Scientist: The target is a zinc-binding protein from Betaproteobacteria: MRSRSLPLVYACSGCSSVAQAANHLAVKLDREGKAEMSCISGVGGGVRSLVKTARSGRPVLALDGCALACVKACLANAGVQPDIHLVLNQLGARKRYQADCSEAELAVADAVVTEAAEALQRKIGRAAGADVLVDS

The starting nanobody, numbered sequentially, is: EVQLVESGGGLVQPGRSLTLSCAASGFSVEGAAVGWYRQAPGKQRELVAAIARGRLAYIDSVRGRFTISRDNAKNSIYLQMNSLRPEDTALYYCARHEFNLDLGRLEQYWGQGTQVTVSS

The predicted pose of the binder on its target:
């Protein structure tokens, strides 16, 4: 059972180092209960239930490896704009084929990605409080 | 207004040490994601070290030689550079990462840089 109070996370699934790092960090967020990872390939493929989840109004964190921004493009085709979009190679992680990101690159990306997920969680809590205060 | 001012660069001999400072204003360094980057002549700017969420990270070429630290009282970030090598010669920048939720993107704020030159 997934909490609707968690942001959604979508990650690049390509073969490059930064794409695999994006996927790894999305899985980590999900297992730690900081975001719910959903399937970007289902969104890109137009799978009805997965598109519906993406369009649910839940805050969206999009993790791309590089400037091609395939995750953002898939979401845009489904009519979704992410609340935060991160491009890992802008955080200093080098795009490599047939190799992984270094531990140092992953540690920096991990810290930034985790802060983004927590910021979205705080935004959810703030919006709930702001709605109450505004209605009062 | 977010500002970052680097200092502490200079000309030193190989094997010597330097401490770089990054004085921050317009935000608190406590809890902030801040990194040190460097750009050597003719090269792309590269990450050197970062501090975020109490986690310290370094690229492999500087691990064990460089230490990033934070002084909340002075609102400053430091890079202690030991056992300097000629390949460490670069313009060093401090950068802050901030999430702009209204625009849905990461904002980066940069200082002007401080030059470190390691040569005989």
């Amino acid at each position: 059972m997934r909490s609707r109070s968690l942001p959604l996370v979508y990650a690049c699934s390509g073969c490059s180092s930064v794409a695999q790092a994006a996927n790894h960090l999305a899985v980590k967020l999900d297992r730690e209960g900081k975001a719910e990872m959903s399937c970007i390939s289902g969104v890109g493929g137009g799978v009805r239930s997965l598109v519906k989840t993406a369009r649910s109004g839940r805050p969206v964190l999009a993790l791309d490896g590089c400037a091609l921004a395939c995750v953002k493009a898939c979401l845009a085709n489904a009519g979704v704009q992410p609340d935060i979009h991160l491009v890992l190679n802008q955080l200093g992680a080098r795009k490599r084929y047939q190799a992984d990101c270094s531990e140092a690159e992953l540690a920096v990306a991990d810290a930034v990605v985790t802060e983004a997920a927590e910021a979205l969680q705080r935004k959810i809590g703030r919006a709930a409080g702001a709605d109450v205060l505004v209605d009062s | 207004e977010v500002q970052l001012v680097e200092s502490g660069g200079g000309l030193v001999q190989p094997g010597r040490s330097l401490t770089l400072s990054c004085a921050a204003s317009g935000f608190s360094v406590e809890g902030a994601a801040v990194g040190w980057y460097r750009q050597a002549p003719g090269k792309q700017r590269e990450l050197v070290a970062a501090i975020a969420r109490g986690r310290l990270a370094y690229i492999d070429s500087v691990r064990g030689r460089f230490t990033i630290s934070r002084d909340n009282a002075k609102n400053s970030i430091y890079l202690q550079m030991n056992s300097l090598r000629p390949e460490d010669t670069a313009l060093y920048y401090c950068a802050r990462h901030e999430f702009n939720l209204d625009l849905g993107r990461l904002e980066q704020y940069w200082g002007q840089g401080t030059q470190v030159t390691v040569s005989s």

All effects on binding are inferred from computed structures, and none has been measured.

What does F99V+E107V in the binder's CDR3 do?

Colleague: It ranks far better and becomes the baseline. F99 lies against target I84, L86, E115 and A116, and valine trades L86 for V112, perhaps fitting more easily between the target's strand and helix. Binder position 107 makes no lasting contact before or after.

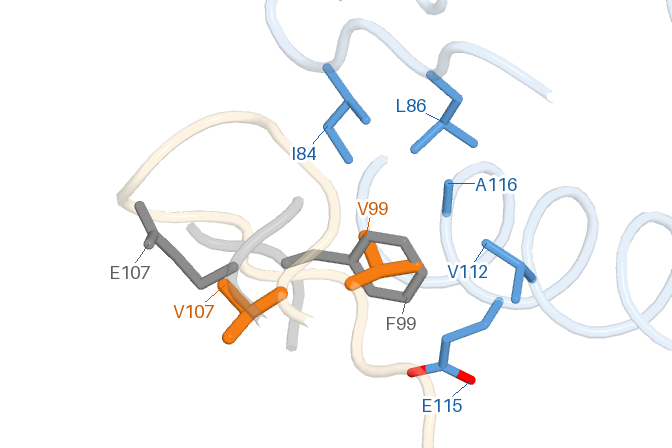
F99V+E107V near target I84, L86 and V112, with old side chains gray, new ones orange and target residues blue. Here and below, any dashes link polar atoms that lie close in one sampled model; the text goes by what most predictions agree on, which may be fewer bonds.

Scientist: And L101W, further along CDR3?

Colleague: It underperforms in silico, so leucine stays. Both side chains meet target I84 and K123, but binder V99 loses target E115. The bulky indole may nudge the loop out of place.

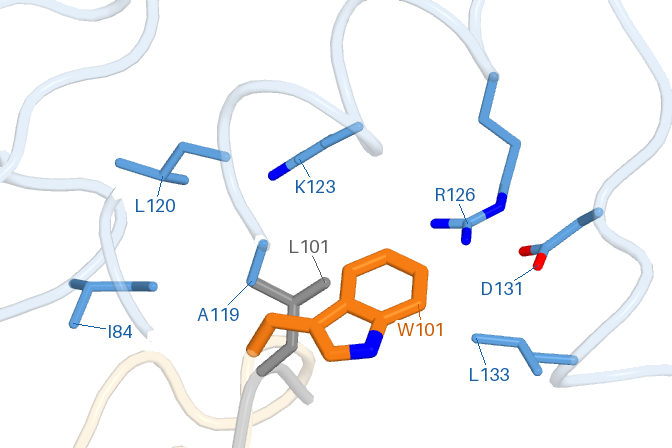
L101W beside target I84 and K123.

Scientist: What about V99F, restoring the phenylalanine?

Colleague: That ranks worse, and valine is kept. The ring reaches target I84 and L86 but gives up V112, E115 and A116, while binder L47 loses target V108. This isolates a benefit of V99, though E107V may also contribute to the earlier gain.

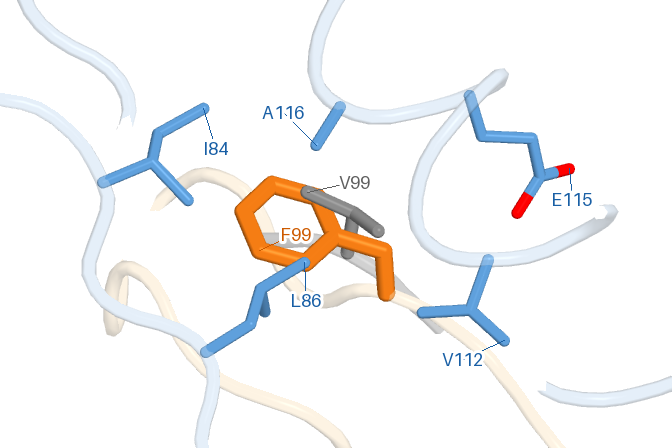
V99F among target I84, L86 and V112.

Scientist: How does L56Y+Q108Y, in CDR2 and CDR3, fare?

Colleague: It is predicted to be very damaging and is dropped. Y56 loses leucine's faint contact with target E103, while Y108 preserves the hydrogen bond to the target's Q90 backbone. Binder Y37 and H97 lose target L91, and binder R55 loses target A107. Neither mutation can be blamed alone.

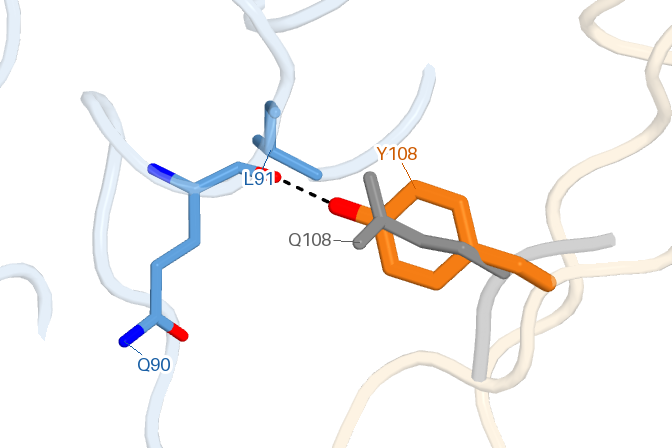
Q108Y beside target Q90 and L91.

Scientist: What happens with A33T in CDR1?

Colleague: It outperforms the baseline in silico and replaces it. Alanine only grazes target A111, whereas threonine also brushes V108 and V112. A slightly larger, branched side chain plausibly fills space over this nonpolar helix face.

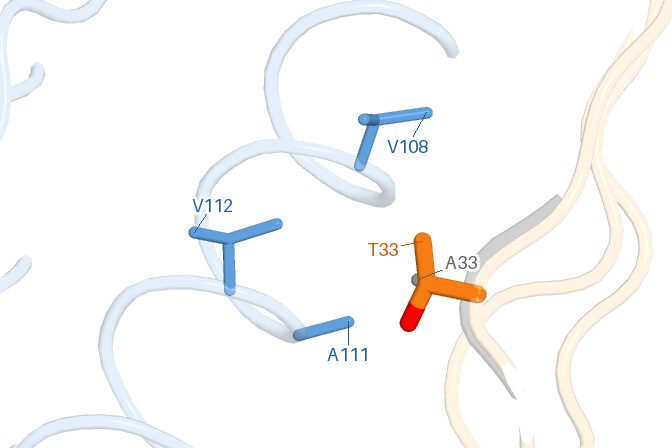
A33T facing target V108, A111 and V112.

Scientist: And G104V in CDR3?

Colleague: It is predicted to diminish binding, so glycine remains. Valine meets target I84, L120 and K123, but the backbone hydrogen bond to H85 on the target's strand disappears. Binder V99 and L101 also lose target I84, suggesting that the loop shifts to accommodate a side chain.

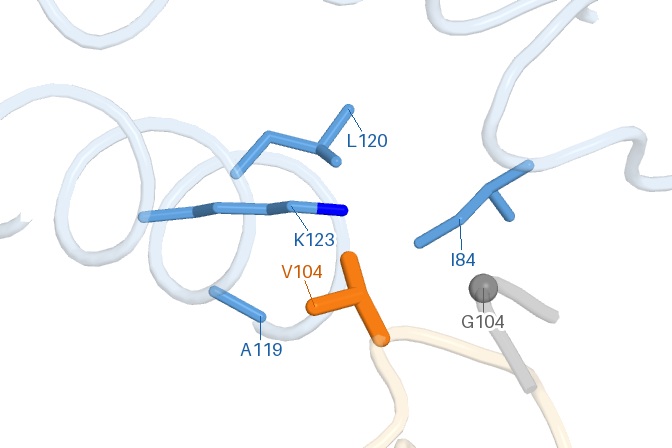
G104V near target I84, L120 and K123, with the old binder overlaid on the new pose.

Scientist: What does R53S+A57S do in CDR2?

Colleague: It ranks about level and is not adopted. S53 gives up a salt bridge to target E118 and contact with T114, but also removes a positive charge near target K34, so the effects may offset. Binder residue 57 rests on target A104 either way.

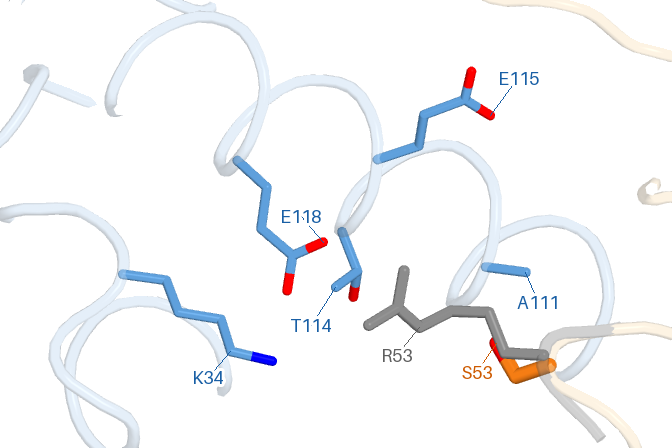
R53S near target K34, T114 and E118.

Scientist: And R53K+L106D, spanning CDR2 and CDR3?

Colleague: The pair is predicted to be tolerated, without gain, so the baseline stands. Lysine pairs with target D110 instead of E118 and sits near another positive residue, target K28. Binder D106 keeps target L91 and exchanges V112 for L86. The contacts don't explain why a charge is accepted among these leucines.

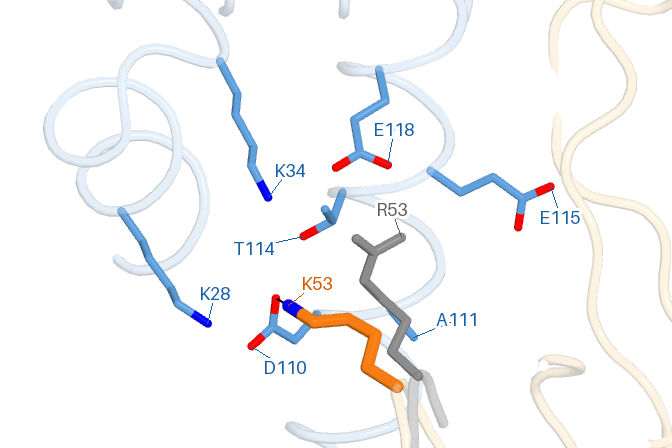
R53K near target K28, D110 and E118.

Scientist: How about A50F+V99W, in the same two loops?

Colleague: It ranks far worse and is discarded. In the baseline, A50 skims target V108, and V99 nestles between strand and helix. The variant cannot be placed reliably on the target, so crowding by the larger rings is only a guess.

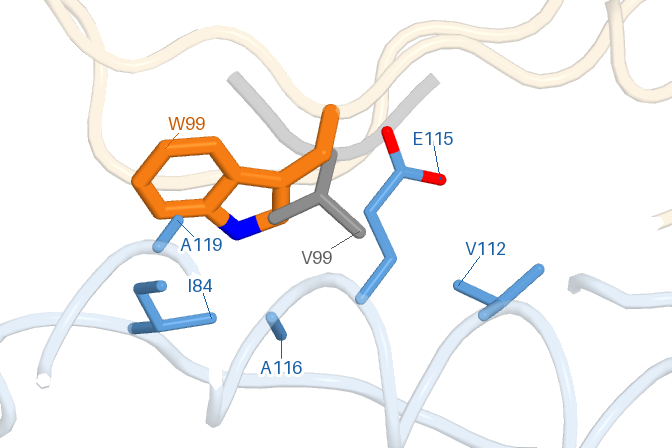
V99W with target I84, V112, E115 and A116.

Scientist: What comes of E98V+L106A in CDR3?

Colleague: It is predicted to boost binding and is carried forward. E98 has no stable contact, while valine lightly meets target E115, so removing a negative charge near that glutamate may help. Binder A106 loosens leucine's contacts with target L91 and V112. Elsewhere, binder A52 and A57 gain target A107 and E103, respectively. Either mutation could be responsible.

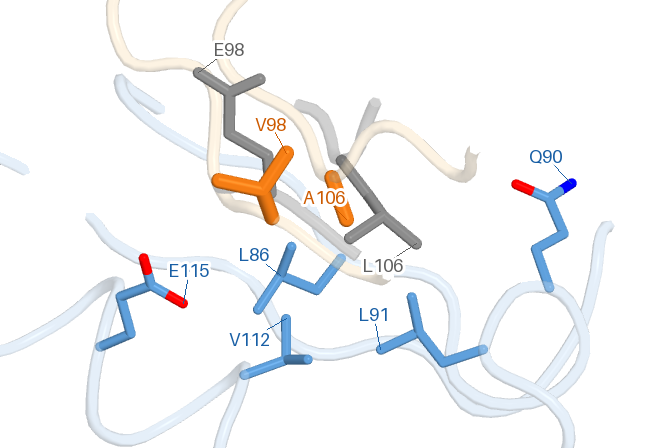
E98V+L106A near target L91, V112 and E115.

Scientist: And A57N+Y58F in CDR2?

Colleague: The ranking hardly moves, and the baseline holds. Asparagine keeps target A104 and swaps E103 for A107. Residue 58 still skims target A104 without its hydroxyl, which suggests that group matters little.

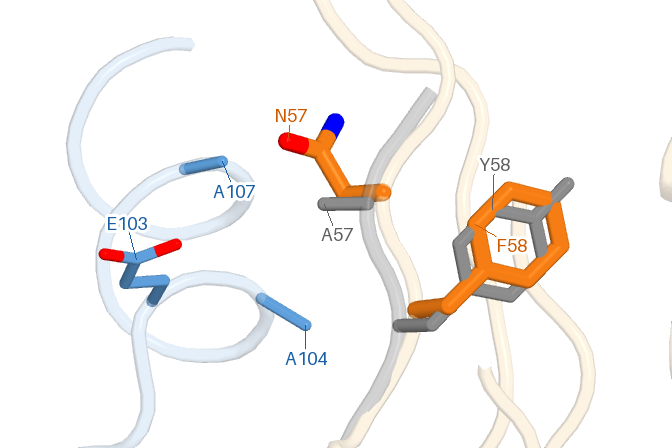
A57N+Y58F beside target E103, A104 and A107.

Scientist: What about R105Y+A106F in CDR3?

Colleague: It underperforms badly in silico and is rejected. Residue 105 stays in light contact with the target's strand, while phenylalanine presses against target Q90 and L91. However, binder V99 loses target E115 and binder L101 loses target I84, so the rings may displace the loop.

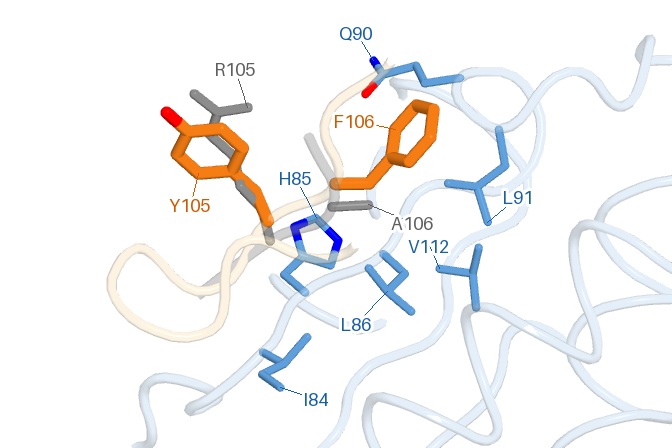
R105Y+A106F near target H85, L86, Q90 and L91.

Scientist: How does H97V+Q108Y, at the base of CDR3, compare?

Colleague: It is predicted to be neutral and is not kept. Residue 97 moves from target L91 and V108 to V112. Tyrosine lies against target L91 and hydrogen-bonds to its backbone instead of Q90's, possibly compensating. Q108Y therefore appears tolerable in some settings.

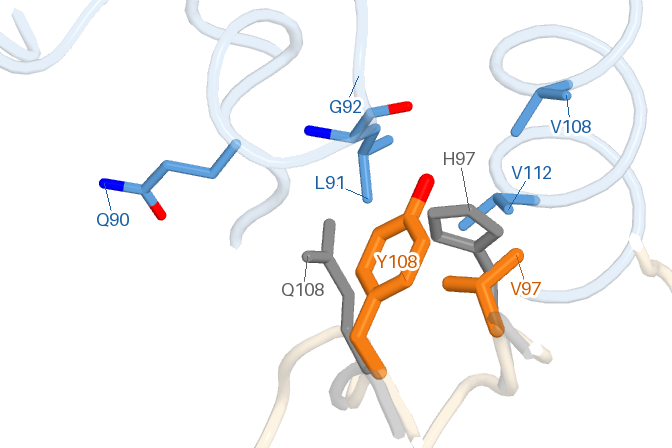
H97V+Q108Y near target L91, V108 and V112.

Scientist: And R55Y+G104V, in CDR2 and CDR3?

Colleague: That ranks far worse, leaving the baseline in place. Tyrosine loses arginine's contact with target A107. Valine reaches target D83 and this time retains the H85 backbone bond, so losing that bond cannot explain both G104V variants. Both do separate binder L101 from target I84, though R55Y may add its own cost here.

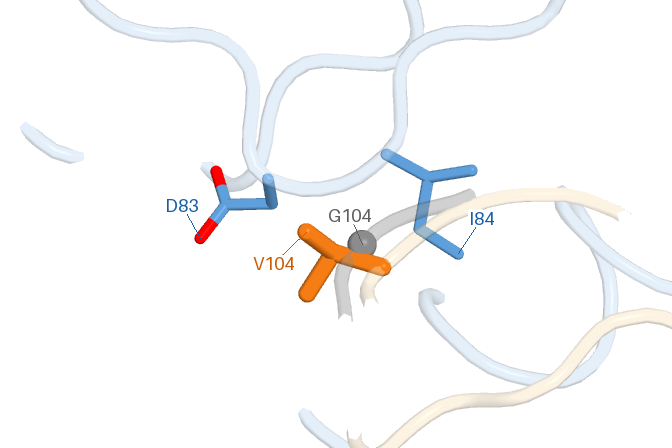
G104V beside target D83 and I84.

Scientist: What does L101V+Q108T do in CDR3?

Colleague: It is predicted to be advantageous and becomes the baseline. Valine leaves target I84 and just brushes A119. Threonine gives up the hydrogen bond to target Q90, only grazing Q90 and L91. These lighter contacts don't explain the improvement.

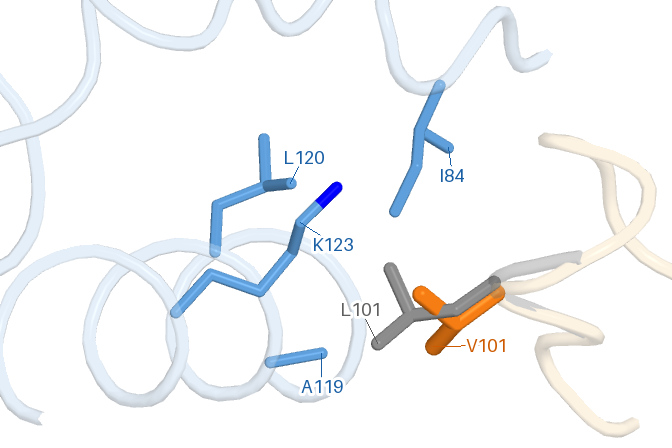
L101V near target I84 and A119.

Scientist: How does R53Q+Y58V in CDR2 fare?

Colleague: It ranks about level with the baseline and is not kept. Glutamine retains target A111 but loses both the salt bridge to target E118 and the like charge near target K34, again a possible offset. Binder V58 still skims target A104, while binder L47 loses target V108.

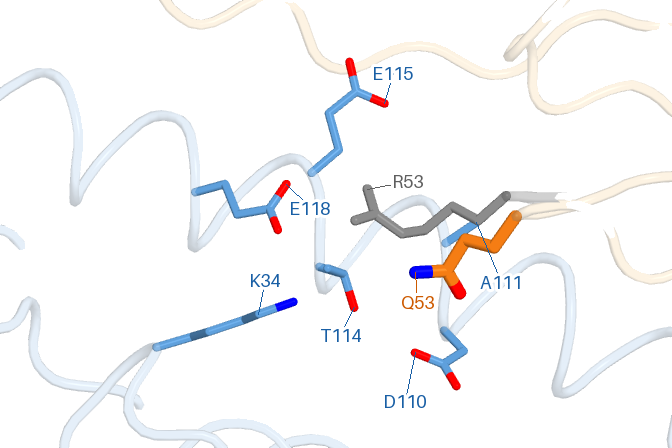
R53Q near target K34, A111 and E118.

Scientist: And T108I in CDR3?

Colleague: It is predicted to be tolerated without gain, so threonine stays. Where threonine only grazes target Q90 and L91, the more hydrophobic isoleucine settles against L91. Binder A106 also gains that leucine as binder H97 loses it, which looks like an even exchange of packing.

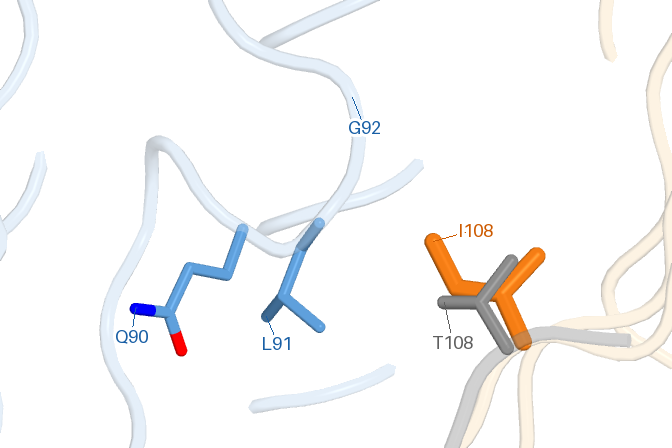
T108I beside target Q90, L91 and G92.

Scientist: Which design ranks best overall?

Colleague: The best carries A33T+E98V+F99V+L101V+L106A+E107V+Q108T and ranks far better than the start, with a confidently predicted interface: EVQLVESGGGLVQPGRSLTLSCAASGFSVEGATVGWYRQAPGKQRELVAAIARGRLAYIDSVRGRFTISRDNAKNSIYLQMNSLRPEDTALYYCARHVVNVDLGRAVTYWGQGTQVTVSS

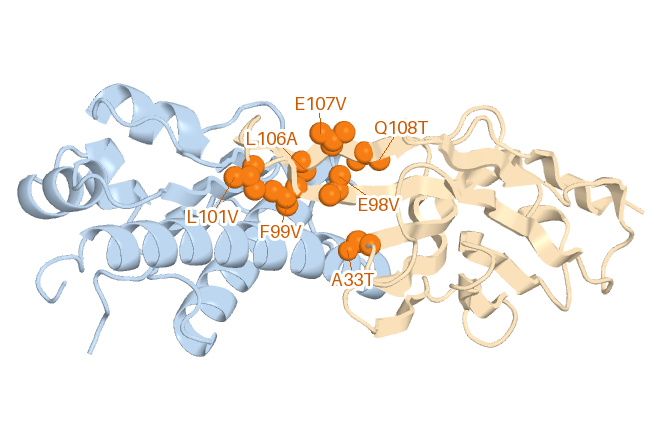
The final complex, with the target pale blue, the binder pale orange and side chains that differ from the start as orange spheres.

Scientist: What does this target want from a binder?

Colleague: The predictions favor compact side chains against its helix, with binder T33 on target V108 and A111, and binder V99 on target V112, E115 and A116. Binder L47, A52 and A57 extend that coverage, H97 spans target L91 and V108, and binder G104 pairs with the backbone of target H85. Binder R53 and R63 form salt bridges to target E118 and E103, though R53 appears replaceable, and binder Q44 hydrogen-bonds to target R94.

The predictions also favor keeping glycine at binder position 104, avoiding large aromatics at 99 and 101, and treating paired aromatic mutations with caution. Across these variants, the fit of the whole CDR3 loop seems to matter more than extra contact at any one position.